# Nanobody recognition of a DUF2187 domain-containing protein

The target was a DUF2187 domain-containing protein from the Bacillus cereus group: MDHNTKVKLGDYVQFLYRKNSNLQLTGFVVNILQNTIVVDITEMVDIEVDDVRQVVKHGYYNKVVPTQIKNNAS

The starting binder was a 124-residue nanobody, numbered here sequentially rather than by an antibody scheme: QVQLVESGGGLVQAGGSLRLSCAASRRTFNRLTIAWFRQAPGKEREFVAKINVFLGQTTYGDSVKGRFTISRDNAEYLVYLQMDSLKPEDTAVYYCAAVRAVYLDNSEENFDYWGQGTQVTVSS

The site combined the target's strand residues Tyr12, Gln14, Leu16, Leu23, Gln24 and Thr26 with helical Glu43 and Met44 and several loops. In the starting complex, the nanobody's CDR1 lay near the helix, CDR2 covered target Tyr12 and Pro66, and CDR3 paired its backbone with target Asn22 and Gln24. All structures were computed, so every effect on binding is a prediction rather than a measurement.

## CDR2 and its neighbouring loops

The N30G/F54W mutant was predicted to bind more tightly than the starting design and became the current lead. In CDR2, Phe54 had rested against target Tyr12, Met44 and Pro66. Trp54 kept Tyr12 and Pro66, exchanged Met44 for Thr26 and Glu43, and hydrogen-bonded through its backbone to Thr67. The larger indole plausibly covered this patch better. However, CDR1 position 30 also traded a slight contact with target Met44 for one with Ile69, so neither mutation could be credited alone.

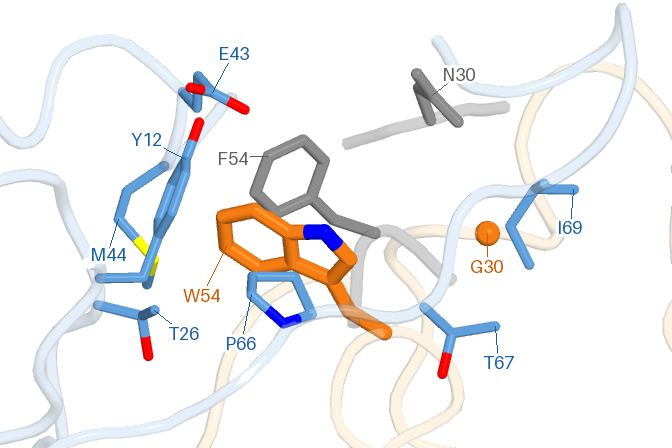
N30G/F54W near target Tyr12, Thr26, Pro66 and Thr67, with old side chains in gray, new ones in orange and target residues in blue. Here and below, any dashes link polar atoms that lie close in one sampled model; the text counts only contacts that most of the models share.

With R27E/L104I, predicted affinity decreased sharply, and the current lead was kept. CDR1 Arg27 had grazed the target's tail, Asn72 to Ser74, while CDR3 Leu104 lay against target Leu16 and Gln24. The mutant could not be placed reliably, leaving open whether the charge reversal or the altered side-chain branching was responsible.

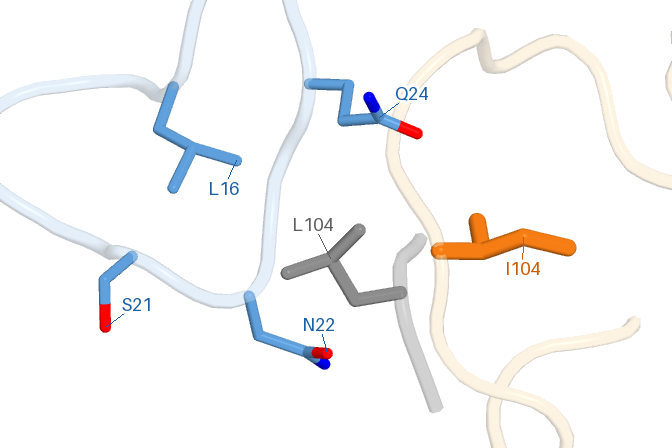
L104I overlaid on the earlier pose beside target Leu16, Asn22 and Gln24.

N52L/Q57Y, both in CDR2, made the modelled interaction much weaker and was discarded. Binder Gln57 had hydrogen-bonded to target Gln14, with binder Asn52 just within reach of the same residue. No dependable complex emerged, but a hydrocarbon and a bulky ring may have suited that polar partner less well than the original amides.

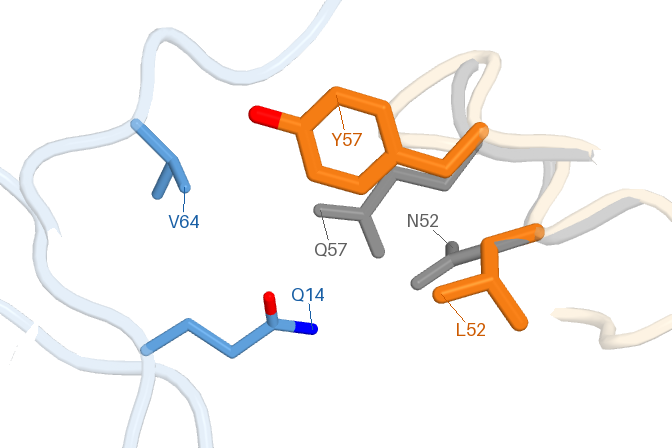
N52L/Q57Y superimposed on the earlier pose near target Gln14 and Val64.

The CDR3 mutant Y103T/D105E was predicted to bind far more weakly and was set aside. In the current lead, Tyr103 leaned on target Asn22 and Leu23, and Asp105 hydrogen-bonded to Asn22 through both backbone and side chain. Threonine offers less packing surface and glutamate holds its carboxylate farther out, so either could have loosened this region, although the new geometry was uncertain.

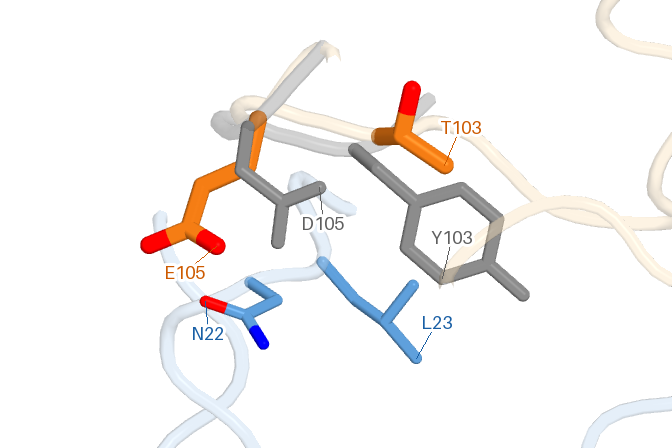
Y103T/D105E beside target Asn22 and Leu23.

R27Y/W54R brought a large decrease in predicted affinity and was not retained. It replaced the binder's indole between target Tyr12 and Pro66 with a flexible, charged chain, while removing a positive charge near the target's tail. Lost aromatic packing was a reasonable explanation, but there was no trustworthy model to confirm it.

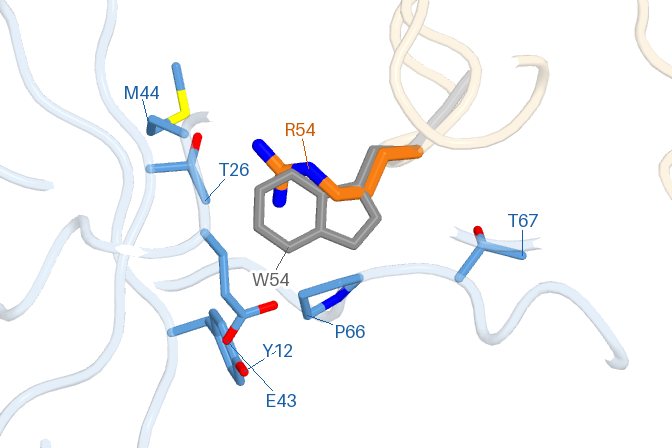
W54R overlaid on the earlier pose among target Tyr12, Thr26, Glu43 and Pro66.

For R31Q/Y103E/N110H, the modelled interaction became far weaker, leaving the current lead unchanged. CDR1 Arg31 had formed a salt bridge with target Glu43, which neutral glutamine cannot reproduce. In CDR3, glutamate replaced the ring beside target Leu23, whereas Asn110 had only brushed target Asn22. With the mutant's position unresolved, the first two mutations seemed the likelier causes.

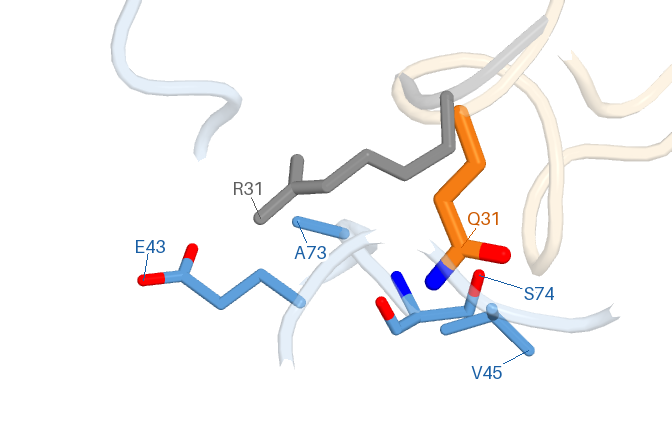
R31Q placed on the earlier pose near target Glu43 and Val45.

## CDR3 along the target strand

Predicted affinity increased with V102Q/L104I, which became the current lead. Val102 in CDR3 had packed against target Gln24 and paired with its backbone. Gln102 preserved both interactions, added hydrogen bonds to target Gln14 and Thr26, and reached Met44, suggesting that a longer, polar side chain suited this face of the strands. Binder Ile104 retained the leucine's contacts and also packed against target Asn22, while the side chain of binder Asp105 lost its hold on that residue. The tolerance of isoleucine here pointed to R27E as the earlier liability, unless Gln102 was compensating.

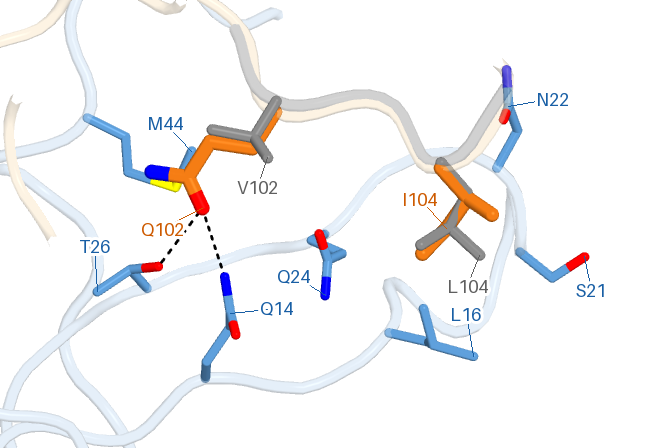
V102Q/L104I among target Gln14, Leu16, Asn22, Gln24 and Thr26.

The N52Y/N110M mutant was predicted to bind much more weakly and was dropped. Both binder asparagines had been peripheral, Asn52 near target Gln14 and Asn110 near target Asn22. Those faint contacts did not explain the result, and the mutant gave no reliable arrangement to inspect.

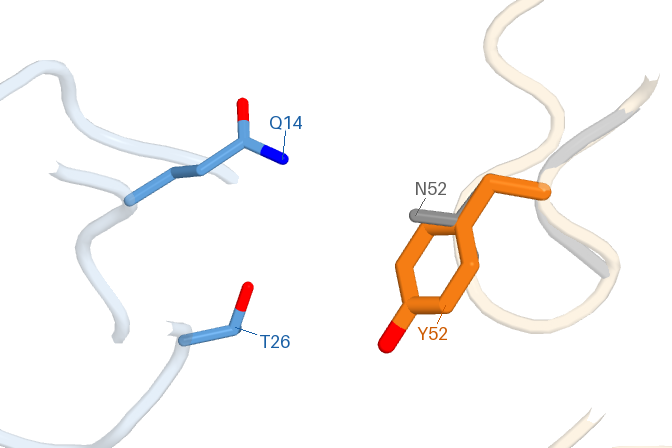
N52Y overlaid on the earlier pose near target Gln14 and Thr26.

R26Y/A101T weakened the modelled interaction, so the current lead stood. Neither side chain at CDR1 position 26 engaged the target consistently. In CDR3, Ala101 had lightly touched target Leu23 and Ile47, whereas Thr101 packed against Leu23, and neighbouring Gln102 gained a hydrogen bond to target Gln24. The added contacts did not account for the decline, although a branched residue may have fitted the loop less comfortably.

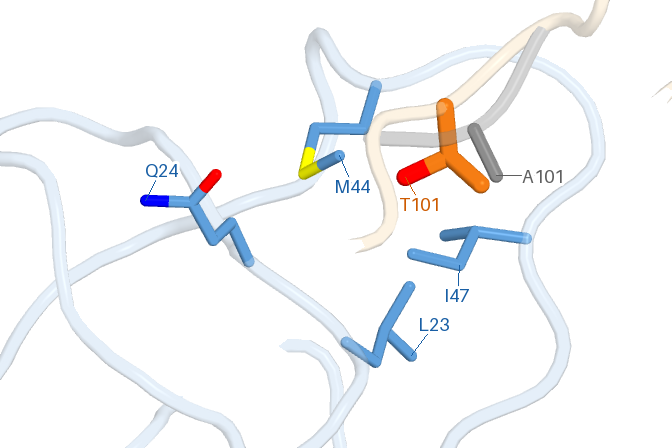
A101T beside target Leu23, Gln24, Met44 and Ile47.

With T28S/N52Y/A101G, the modelled interaction grew stronger, and all three mutations passed into the current lead. CDR1 position 28 still had no persistent partner. Binder position 52 shifted its light contact from target Gln14 to Thr26 and Met44, and Gly101 skimmed target Met44 and Ile47. Binder Asp105 regained its side-chain hydrogen bond to target Asn22, while binder Arg100 stopped packing against target Asp46. Glycine may have let CDR3 settle differently, although its effect was not isolated. Tyr52 was evidently acceptable in this setting, casting suspicion on N110M in the earlier pairing.

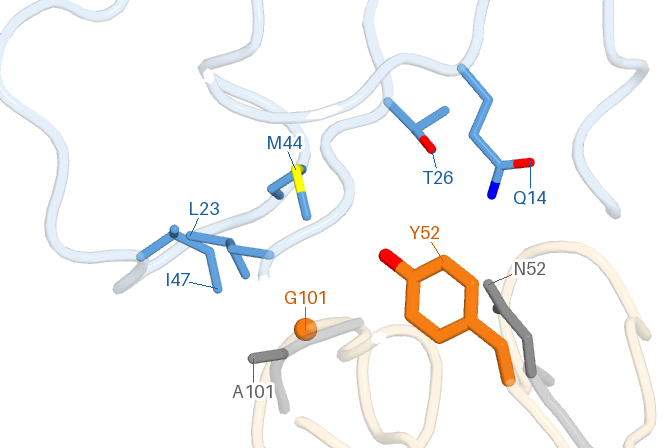
N52Y/A101G among target Gln14, Leu23, Thr26, Met44 and Ile47.

## The aromatic contacts and the CDR1 rim

Q57H/Y103F decreased predicted affinity greatly and was not adopted. Histidine may have been unable to reproduce the hydrogen bond from binder Gln57 to target Gln14. Phenylalanine preserved the ring that had lain against target Asn22 and Leu23, removing only its hydroxyl. Without a dependable structure, however, even that conservative mutation could not be assumed harmless.

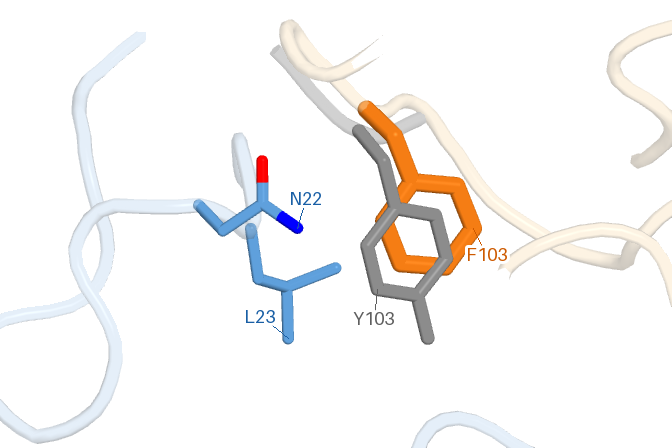
Y103F superimposed on the earlier pose beside target Asn22 and Leu23.

The Y52K/Y103H mutant was predicted to bind far more weakly than the current lead and was rejected. Lysine introduced a charge where binder Tyr52 had grazed target Thr26 and Met44, and histidine offered target Leu23 a smaller, more polar ring. Both may have matched these partly nonpolar surfaces poorly, though the resulting contacts could not be established.

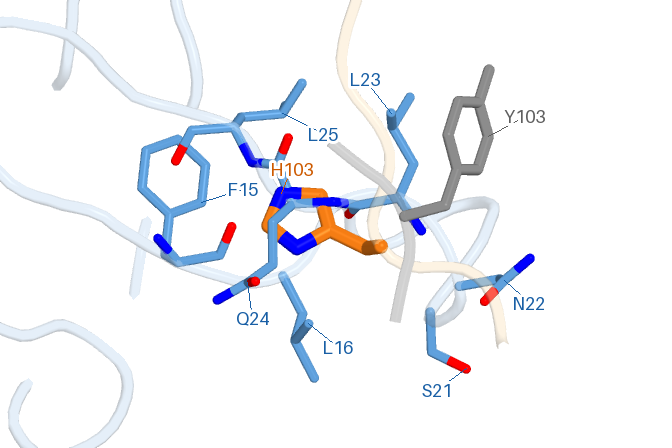
Y103H placed on the earlier pose near target Asn22, Leu23 and Gln24.

A much weaker modelled interaction followed G30P/R31S/Y52L, and the current lead was retained. Binder Arg31 had by then combined its salt bridge to target Glu43 with a hydrogen bond to that residue's backbone and packing against Met44. Serine is too short to do the same and carries no charge. Proline could also have constrained CDR1, and leucine removed a CDR2 ring, but no clear binding mode emerged to distinguish these effects.

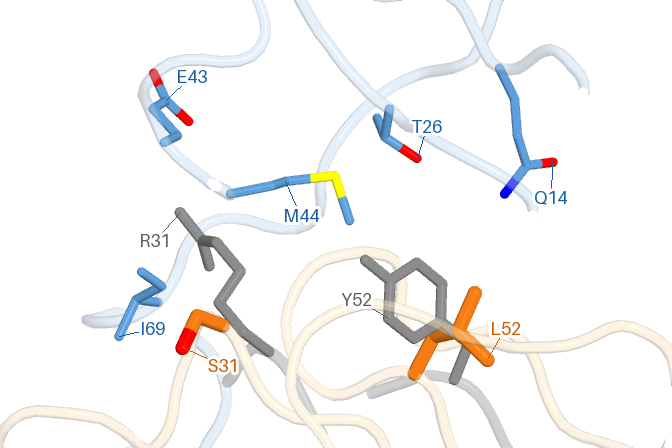
R31S/Y52L near target Gln14, Thr26, Glu43 and Met44.

For G30A/G101F, predicted affinity fell steeply, and neither mutation was kept. Binder Ala30 lost the glycine's faint contact with target Ile69, while Phe101 packed against target Leu23, Asp46 and Ile47. As with threonine, more contact at position 101 accompanied a poorer prediction. The series suggested that CDR3 preferred a very small residue there, although every mutation at this position had come with another.

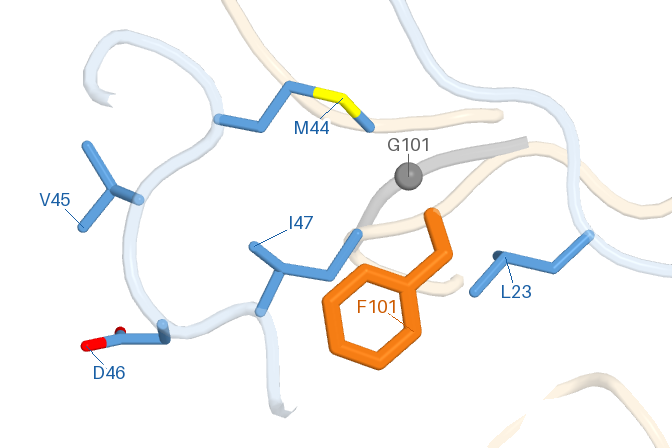
G101F among target Leu23, Met44, Asp46 and Ile47.

## Backbone pairing and the flanking side chains

V53T/D105P was predicted to bind much more weakly and went no further. CDR2 Val53 had made only glancing contact with target Thr67 and Ile69, but CDR3 Asp105 had held target Asn22 through backbone and side-chain hydrogen bonds. Proline lacks both a backbone amide hydrogen and a carboxylate, making it the more plausible cause, although the complex could not be modelled with confidence.

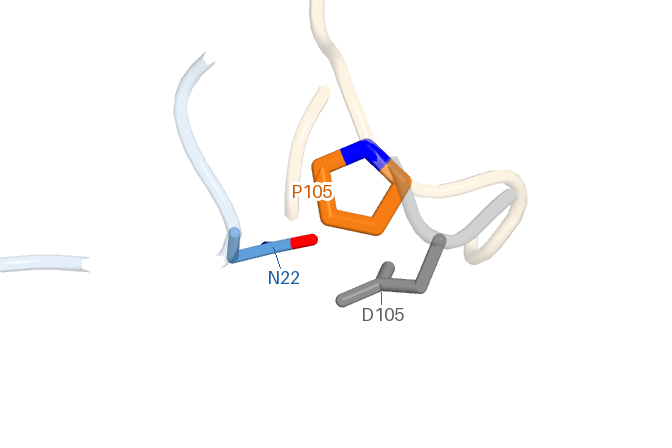
D105P overlaid on the earlier pose beside target Asn22.

Y52N/W54F, which restored two starting CDR2 residues, greatly weakened the modelled interaction and was discarded. It removed the indole spanning target Tyr12, Thr26, Glu43 and Pro66, along with the tyrosine near target Met44, and left no well-defined complex. This agreed with a preference for tryptophan. Yet the starting design had formed a modelled interface with both restored residues, so their effect probably depended on the surrounding sequence.

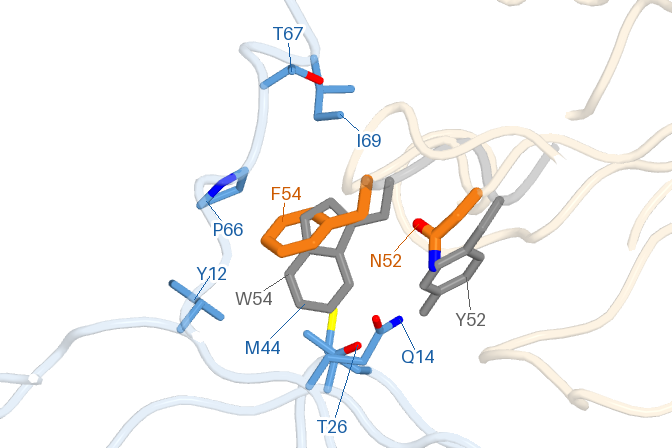
Y52N/W54F among target Tyr12, Gln14, Thr26, Met44 and Pro66.

Predicted affinity decreased markedly with Q102S/I104D, and the current lead remained. Serine was probably too short to replace the hydrogen bond from binder Gln102 to target Gln14, while aspartate put a charge where binder Ile104 had met target Leu16. Both residues could in principle still pair through their backbones, so the absence of a credible complex suggested that this pairing needed side-chain support.

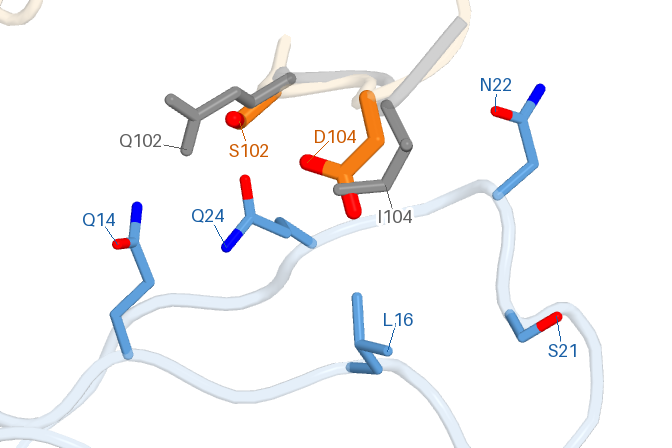
Q102S/I104D placed on the earlier pose near target Gln14, Leu16, Asn22 and Gln24.

The CDR1 mutant G30F/R31N was predicted to bind far more weakly and was not carried forward. Phe30 packed against target Ile69, Asn31 kept contact with target Met44, and binder Arg100 returned to target Asp46. The salt bridge and hydrogen bond to target Glu43 disappeared, however. The extra packing apparently could not offset the loss of those bonds, of glycine's flexibility, or of both.

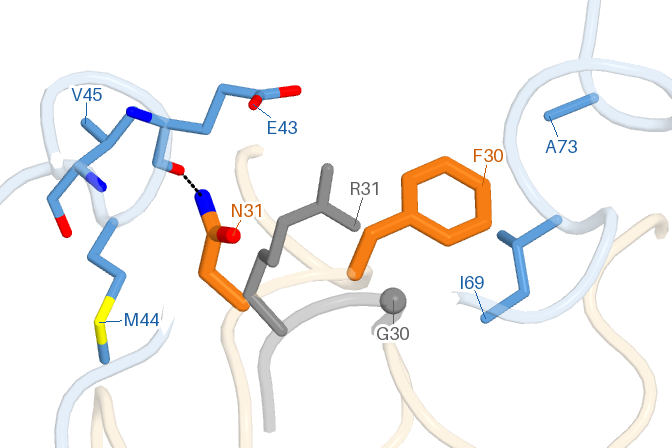
G30F/R31N beside target Glu43, Met44 and Ile69.

With Y52V/Y103K, the modelled interaction became much weaker, and the current lead was kept. Valine shortened the binder's reach toward target Thr26 and Met44, and lysine replaced the flat surface against target Asn22 and Leu23 with a mobile, charged chain. The mutant's placement was uncertain, but the outcome matched that of every other mutant lacking Tyr103.

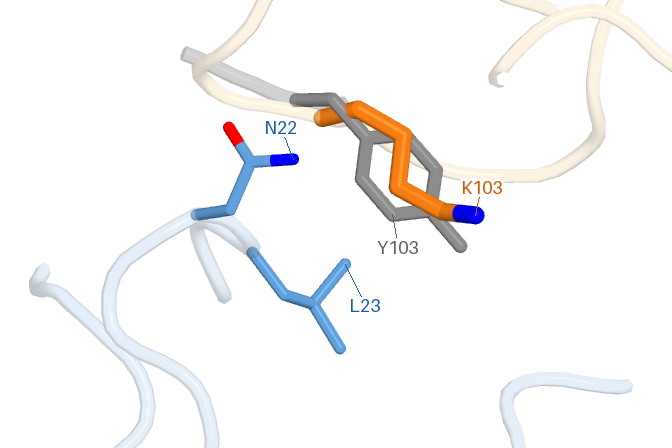
Y103K superimposed on the earlier pose beside target Asn22 and Leu23.

## The interface as a whole

The best design carried T28S/N30G/N52Y/F54W/A101G/V102Q/L104I and was predicted to bind far more tightly than the starting nanobody, through a confidently modelled interface: QVQLVESGGGLVQAGGSLRLSCAASRRSFGRLTIAWFRQAPGKEREFVAKIYVWLGQTTYGDSVKGRFTISRDNAEYLVYLQMDSLKPEDTAVYYCAAVRGQYIDNSEENFDYWGQGTQVTVSS

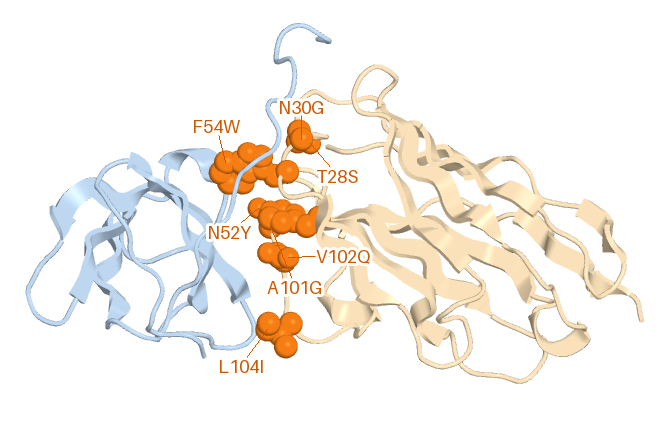
The final complex, with the target in pale blue, the binder in pale orange and side chains that differ from the start as orange spheres.

The predictions favored a binder that paired its backbone with the target in both CDR2 and CDR3 and supported that pairing with well-matched side chains. In CDR2, this meant a large aromatic, Trp54, against target Tyr12 and Pro66, hydrophobic Leu55 against target Val64 and Pro66, and the amide of Gln57 directed at target Gln14. In CDR3, it meant a very small residue at 101, a long polar one at 102, tyrosine at 103, a branched aliphatic at 104 for target Leu16, and aspartate at 105 for target Asn22. Binder arginines secured the edges, with Arg31 at target Glu43, Arg27 at target Ser74 and framework Arg72 at target Thr67.

The predictions disfavored mutants that removed Arg27, Arg31, Gln57 or Tyr103, placed charge at the packing positions 54, 103 or 104, introduced proline at 30 or 105, or added bulk at 30 or 101, even where that bulk made new contacts. Because the mutations were always made in combination, and Leu55 and Arg72 were never varied, each of these positional preferences remained an inference.